The surface our minibinder covered was a run of loops near the N-terminus of its target, a pentapeptide repeat-containing protein from Paenibacillus. It offered a mix of hydrophobic side chains, charged groups and exposed backbone. Nothing here was measured at the bench: structures and binding outcomes alike were computed.

The target sequence: MNADSLVEANLDGYDLHRAILNNCDLMRASFRKAILRNADLGGANLSQADLTGASLIMCEMSNTVLDGANLINATCLYAVFKNASLIKADLTGANVRDADFQGAVLFGAVLRCGGLDRAKLLEAFFDESTIWPEGFNPLQQGAIYKKNL

The starting binder, 74 residues long: MKDSEDIVKVLKEIAKKNPNLSIKDLAKLMKEELLEVFPNVPPAVFFIAYRSAAQRDGAFSKEAVRKFYELFKK

Structure prediction before any mutation:
Amino acid sequence: MNADSLVEANLDGYDLHRAILNNCDLMRASFRKAILRNADLGGANLSQADLTGASLIMCEMSNTVLDGANLINATCLYAVFKNASLIKADLTGANVRDADFQGAVLFGAVLRCGGLDRAKLLEAFFDESTIWPEGFNPLQQGAIYKKNL
Amino acid sequence: MKDSEDIVKVLKEIAKKNPNLSIKDLAKLMKEELLEVFPNVPPAVFFIAYRSAAQRDGAFSKEAVRKFYELFKK
């Protein structure tokens, strides 16, 4: 049982580098412009969280739920999203260079972001509602098209 | 900008200076000292710092973290 609820917490602008937030409930929490460099968010619930402009450099987010989260303009260099759920997440303007999305669920995600040519998309799942940068072919990066049933 | 690692340092120092306090009494002292040193910091940030010190650095037991969390919910 994870008793650590931080639902709707306001963490805007805080420097939380190396913080241990794994398995926390952070639904609708706000991290606008927060520094989460090298933080551990593995397994956390970040559904509908606001990460606008946050630094997620080298952040561990394996198995994280980011459904509906706002990552507009976030810096996700080397971030690990392995097996994360990013259903309908908005990454517009983010930088995902060298980020790892292996096994991530990207149905409906908005990926108008930079650095996808250098990201790992092996076995990431997308559907017809996923928005990719113009000219980007996710199948060439090993992503898997699936109808969202 | 307030760095959560500054809070971690304060928590560890309080613990080092008060080795004989019970988990409950130490948590109460930490809450009082943190509110004095960092008067405008949201409770969530204190909890994150405490949790990080416990899990990353081995500074506090899981029971200590839970007691600290309970104090800041009030």

The binder's N-terminus and first helix lay against target residues Y14 to R18. Its third helix crossed the target's L6, L11, I20 and L21, and its fourth reached target S5.

## Step 1: Positions 4, 41, 48 and 51

Put simply, S4L, V41Y, I48M and R51M were predicted to make the starting binder stick far less tightly. Binder R51 had formed a salt bridge with target D4 and hydrogen bonds to the target backbone at I20 and N22, while binder I48 had nestled among the target's leucines. Methionine could not supply arginine's polar bonds, a plausible cost, but the variant had no reliable placement from which to judge any one mutation.

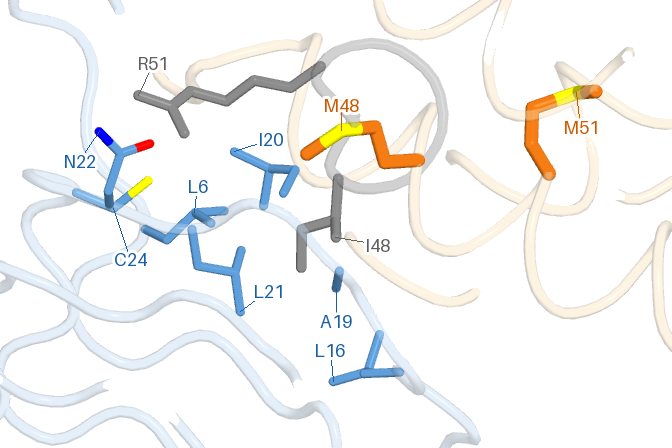
I48M and R51M near target L6, I20, L21 and N22, with old side chains in gray, new ones in orange and target residues in blue. In every panel, a dashed line is a polar contact in that particular model; the text goes by what most predictions agree on, which may be fewer bonds.

## Step 2: Positions 4, 40 and 56

In this model, S4G, N40Q and R56E appeared to leave the binder much worse at binding. Binder R56, on the third helix, had sat close to target R18, so reversing its charge might have seemed attractive. But it had also hydrogen-bonded to that residue's backbone, a role glutamate probably could not fill. Glycine may have loosened the first helix too. No dependable complex emerged to test either idea.

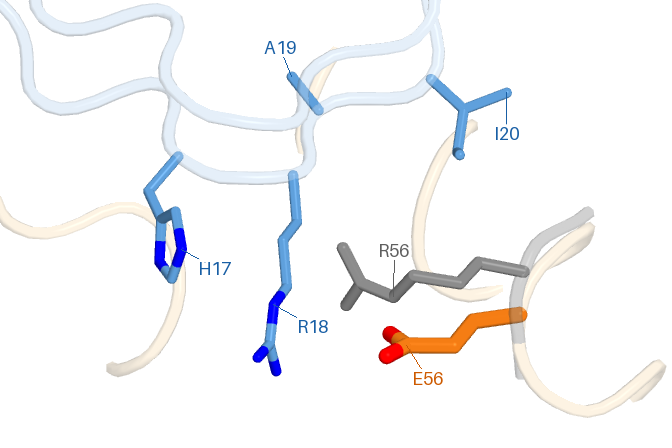
R56E beside target H17, R18, A19 and I20.

## Step 3: Positions 40, 42 and 52

All told, the variant with N40T, P42I and S52I was expected to bind far more weakly. The binder's loop residue P42 had rested on target Y14, and its S52 had hydrogen-bonded to the backbone of target I20. Isoleucine at 52 removed the hydroxyl and added bulk, which may have spoiled a close fit, although the variant's position on the target was uncertain.

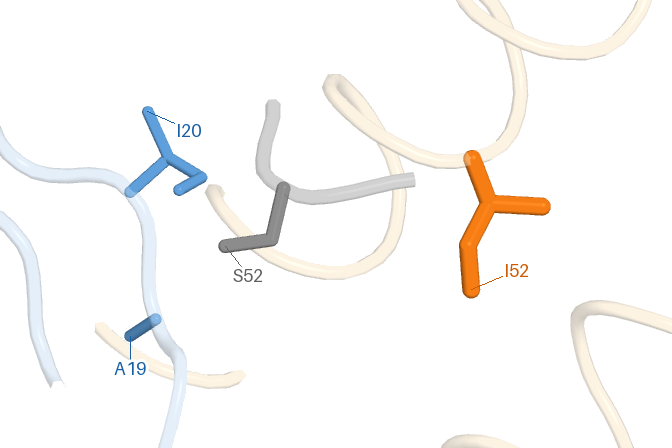
S52I near target A19 and I20, with the variant laid onto the earlier design's pose.

## Step 4: Positions 3, 42, 55 and 69

With D3P, P42G, Q55N and Y69R in place, predicted binding was far weaker than for the running best. Binder R69 gained a salt bridge to target D4 in place of tyrosine's hydrogen bond to target S5. However, binder K2 and S4 lost their backbone hydrogen bonds with target D15. The proline between them may have bent the chain out of register.

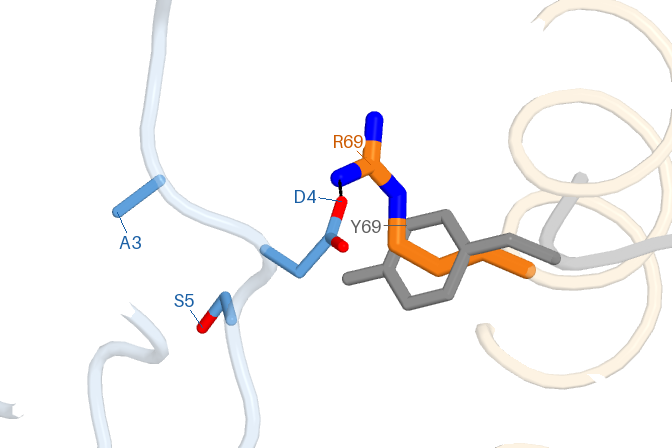
Y69R beside target A3, D4 and S5.

## Step 5: Positions 3 and 56

D3S and R56A, put simply, made the binder stick less tightly in the prediction. Binder S3 still lay against target D15, without aspartate's like charge. Binder A56, though, only grazed target I20 and lost the hydrogen bond to the backbone of target R18. Losing arginine's reach probably outweighed any relief from repulsion.

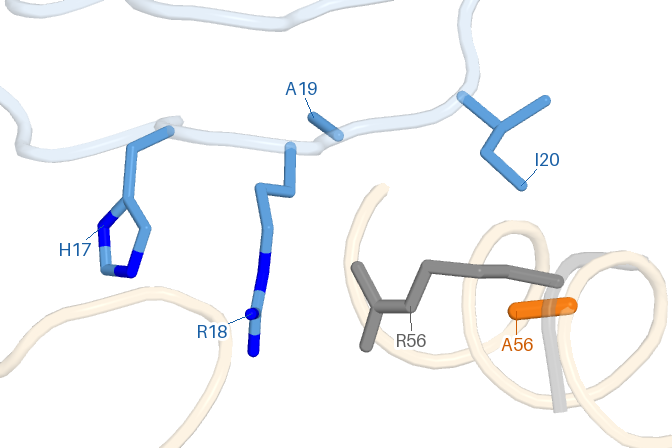
R56A facing target H17, R18, A19 and I20.

## Step 6: Positions 3 and 55

As modelled, D3S and Q55I appeared to leave the binder better at binding, and this variant became the running best. Serine again removed a negative charge beside target D15, this time with binder R56 intact. On the third helix, isoleucine replaced glutamine against target I20, offering it a more hydrophobic partner. Binder M1 also took over from K2 in contacting target Y14. Either mutation, or both, could have brought the gain.

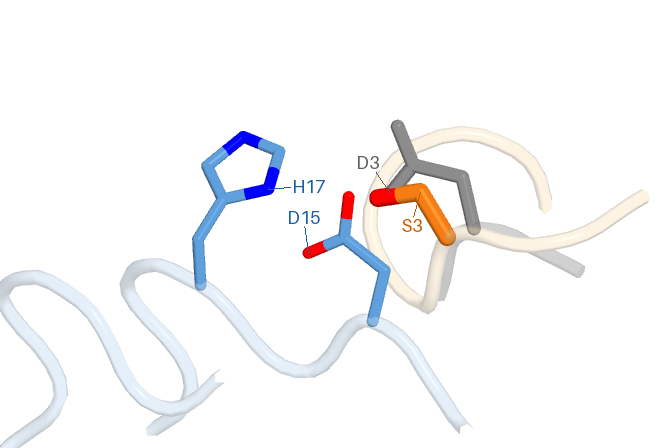
D3S next to target D15 and H17.

## Step 7: Positions 41, 48 and 51

Taken together, V41T, I48V and R51I gave much weaker computed binding, and the binder could not be placed with confidence. Valine shortened the side chain that had reached target L6, L11 and L21. Isoleucine at 51 had neither the charge for target D4 nor side-chain donors for the target backbone. Both losses probably undermined the third helix's hold.

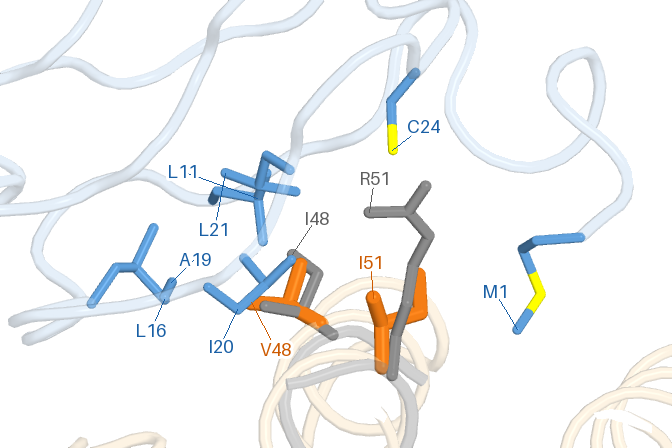
I48V and R51I among target L11, L16, I20, L21 and C24.

## Step 8: Positions 2 and 5

With K2Y and E5D in place, binding was predicted to be weaker than for the running best. Binder Y2, like the lysine before it, merely brushed the target. Binder D5, on the first helix, kept glutamate's salt bridge to target R18 and even added a hydrogen bond to target H17. The contacts did not explain this decline.

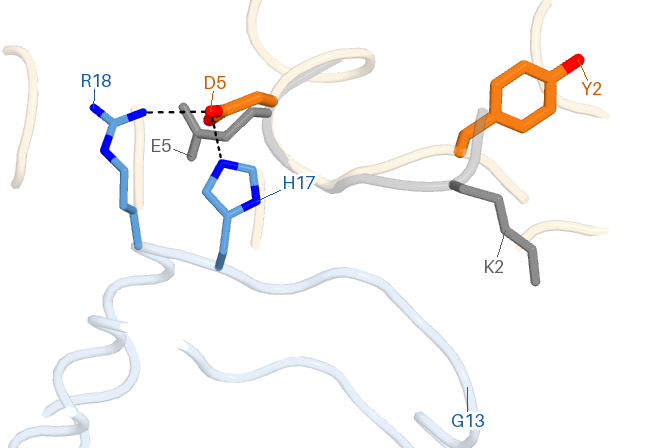
E5D and K2Y near target G13, H17 and R18.

## Step 9: Positions 56 and 69

In short, R56K and Y69I were expected to make the binder stick far less tightly. Binder K56 kept the hydrogen bond to the backbone of target R18 but no longer packed against that residue. On the fourth helix, I69 touched target A3 and gave up tyrosine's bond to the backbone of target S5. Perhaps broad, flat side chains suited both sites, though these modest shifts hardly accounted for so large a drop.

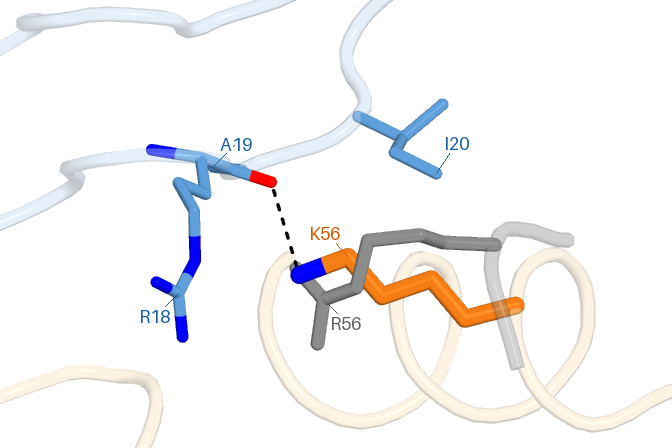
R56K alongside target R18, A19 and I20.

## Step 10: Positions 2, 47, 52 and 69

In this model, K2P, F47M, S52T and Y69F appeared to improve binding, and all were carried forward. Binder T52 kept serine's hydrogen bond to the backbone of target I20 and, with an extra methyl group, also packed against target A19. Binder F69 traded its bond to target S5 for packing against target D4 and L6, while binder M47 kept the L6 contact and released D4. Binder P2 remained peripheral. A snugger fit was a plausible reason, but no mutation was isolated.

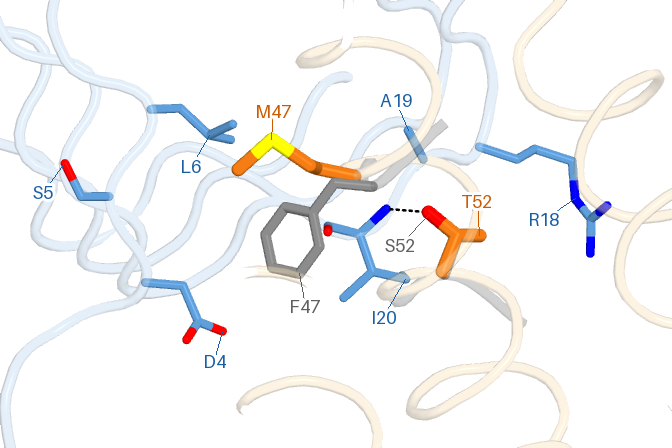
S52T and F47M with target D4, L6, A19 and I20.

## Step 11: Positions 4, 37 and 66

All told, the variant with S4A, V37K and R66K was predicted to bind more strongly, and it became the running best. Binder A4 kept serine's backbone hydrogen bond with target D15 and its packing against target L16. Binder K37 made no lasting contact, and K66 only skimmed target D4. The contacts thus offered little explanation, although alanine may have steadied the first helix.

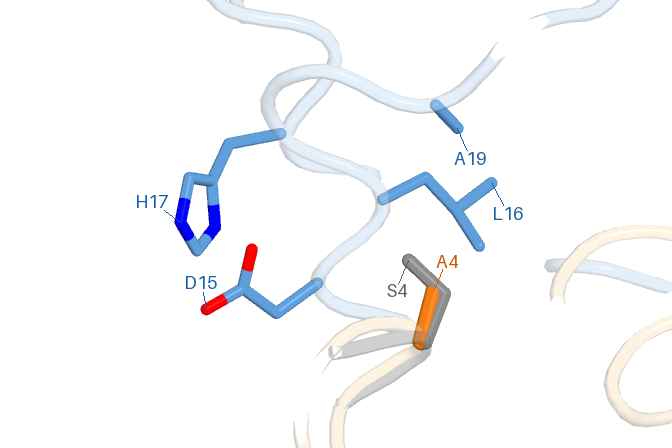
S4A beside target D15, L16, H17 and A19.

## Step 12: Positions 4, 47 and 69

With A4L, M47L and F69N in place, modelled binding was far weaker than for the running best. Binder L4 additionally reached target A19, but binder L47 and N69 both came away from target L6. The salt bridges from binder E5 to target R18 and from binder R51 to target D4 vanished too. Such scattered losses suggested that the whole binder had shifted.

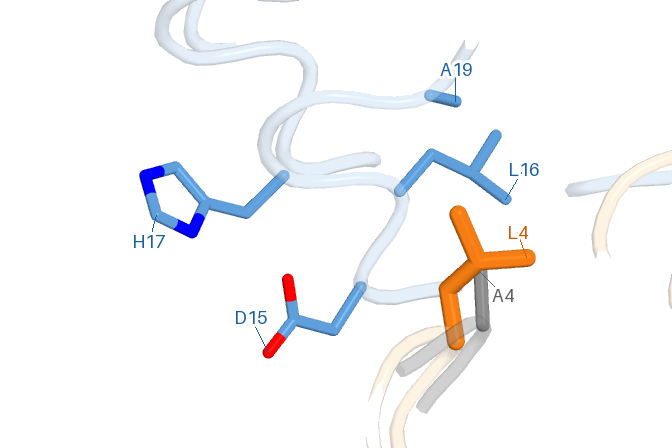
A4L near target D15, L16, H17 and A19.

## Step 13: Positions 5, 11 and 50

Put simply, E5D, L11A and Y50V loosened the binder's predicted hold. Here the shorter D5 lost the salt bridge to target R18, and binder V41 slipped off target Y14. Binder positions 11 and 50 had no steady target contact before or after, but shrinking them may have disturbed the binder's own packing.

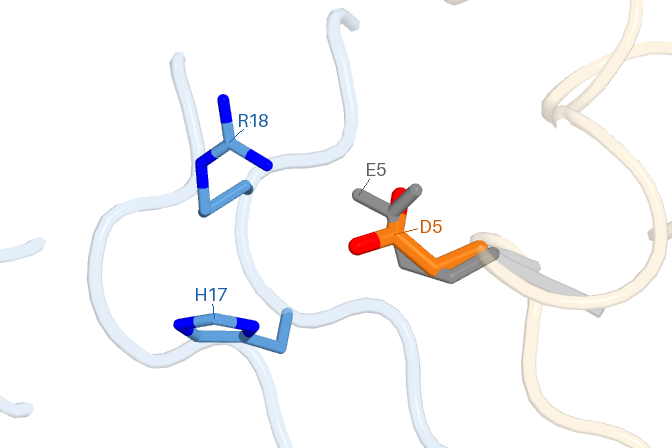
E5D opposite target H17 and R18.

## Step 14: Positions 3, 44, 51 and 56

In the computation, S3L, A44S, R51M and R56K appeared to leave the binder much worse at binding, with no trustworthy bound arrangement. Binder A44 had rested on target L11, an unlikely partner for a hydroxyl. Both binder arginines had bonded to the target backbone, so replacing them was a likely cost, though not one separable from the other mutations.

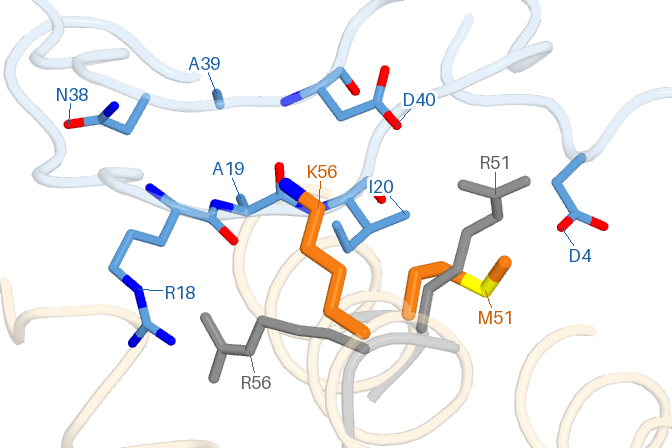
R51M and R56K near target D4, R18, A19 and I20, with the variant laid onto the earlier design's pose.

## Step 15: Positions 40, 41, 44 and 51

Overall, the variant with N40Y, V41Y, A44M and R51K was expected to bind far more weakly. Binder K51 kept the salt bridge to target D4 and the bond to target N22's backbone, but lost those to N22's side chain and target I20's backbone. Charge alone may not have sufficed. Meanwhile, the larger binder M44 met target L6 and A9 instead of L11, possibly displacing binder M47, which lost its contact with target L6.

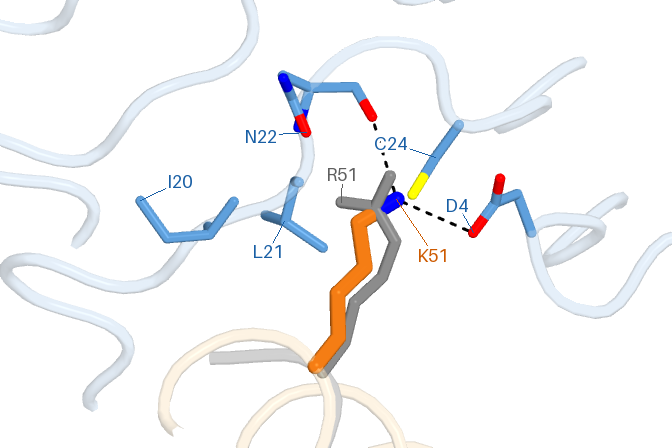
R51K among target D4, I20, L21, N22 and C24.

## Step 16: Positions 5 and 62

With E5D and K62E in place, predicted binding was about the same as for the running best, and neither was kept. Binder D5 preserved the salt bridge to target R18, and binder E62 scarcely reached target M1. Aspartate seemed tolerable here, so the earlier declines with E5D may have owed something to its companion mutations.

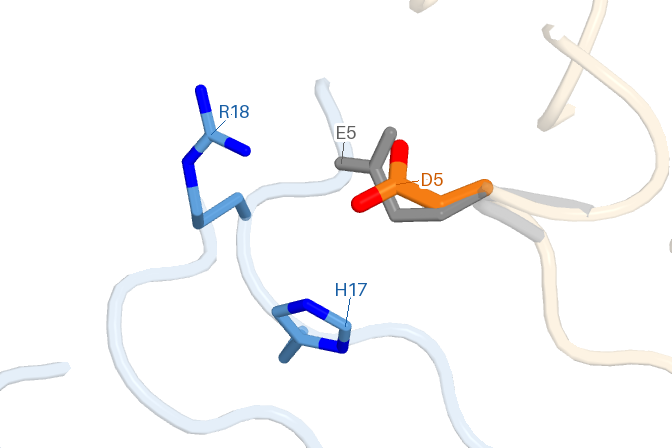
E5D beside target H17 and R18.

## The overall best

The best design came from step 11, and its predicted binding was far better than the starting binder's. It carried K2P, D3S, S4A, V37K, F47M, S52T, Q55I, R66K and Y69F.

Its sequence: MPSAEDIVKVLKEIAKKNPNLSIKDLAKLMKEELLEKFPNVPPAVFMIAYRTAAIRDGAFSKEAVKKFFELFKK

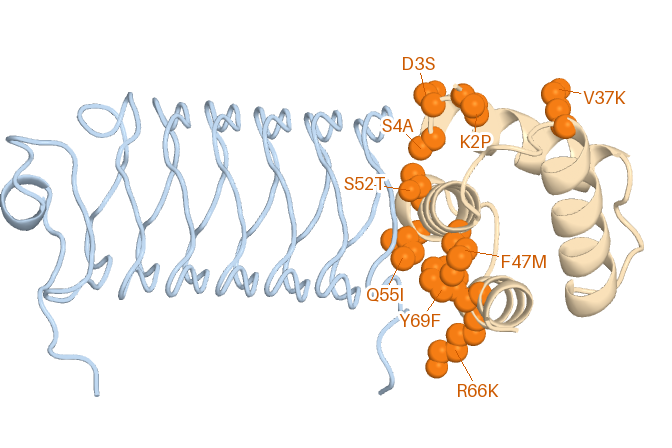
The whole final complex, with the target in pale blue, the binder in pale orange and side chains that differ from the start as orange spheres.

So what did this target want? Because mutations always came in groups, the lessons for single positions remained inferences. The predictions favored a third helix that combined hydrophobic packing with hydrogen bonds to the target backbone. For packing, that meant a small A44 against target L11, I48 among the target's leucines and I55 against target I20. For bonding, it meant R51 linking target D4, I20 and N22, a small hydroxyl-bearing residue at 52 for target I20, and R56 at target R18, despite their like charges.

Around that helix, the predictions favored binder M47 and F69 covering target L6, and nonpolar binder V41, P42 and V45 against target Y14. Near the binder's N-terminus, they favored a neutral serine at 3, a small residue at 4 pairing its backbone with target D15, and an acidic side chain at 5 for target R18.

The changes to avoid were those that accompanied large predicted losses: replacing either arginine, altering I48, or introducing proline at 3, bulk at 4, 44 or 52, or a nonaromatic residue at 69.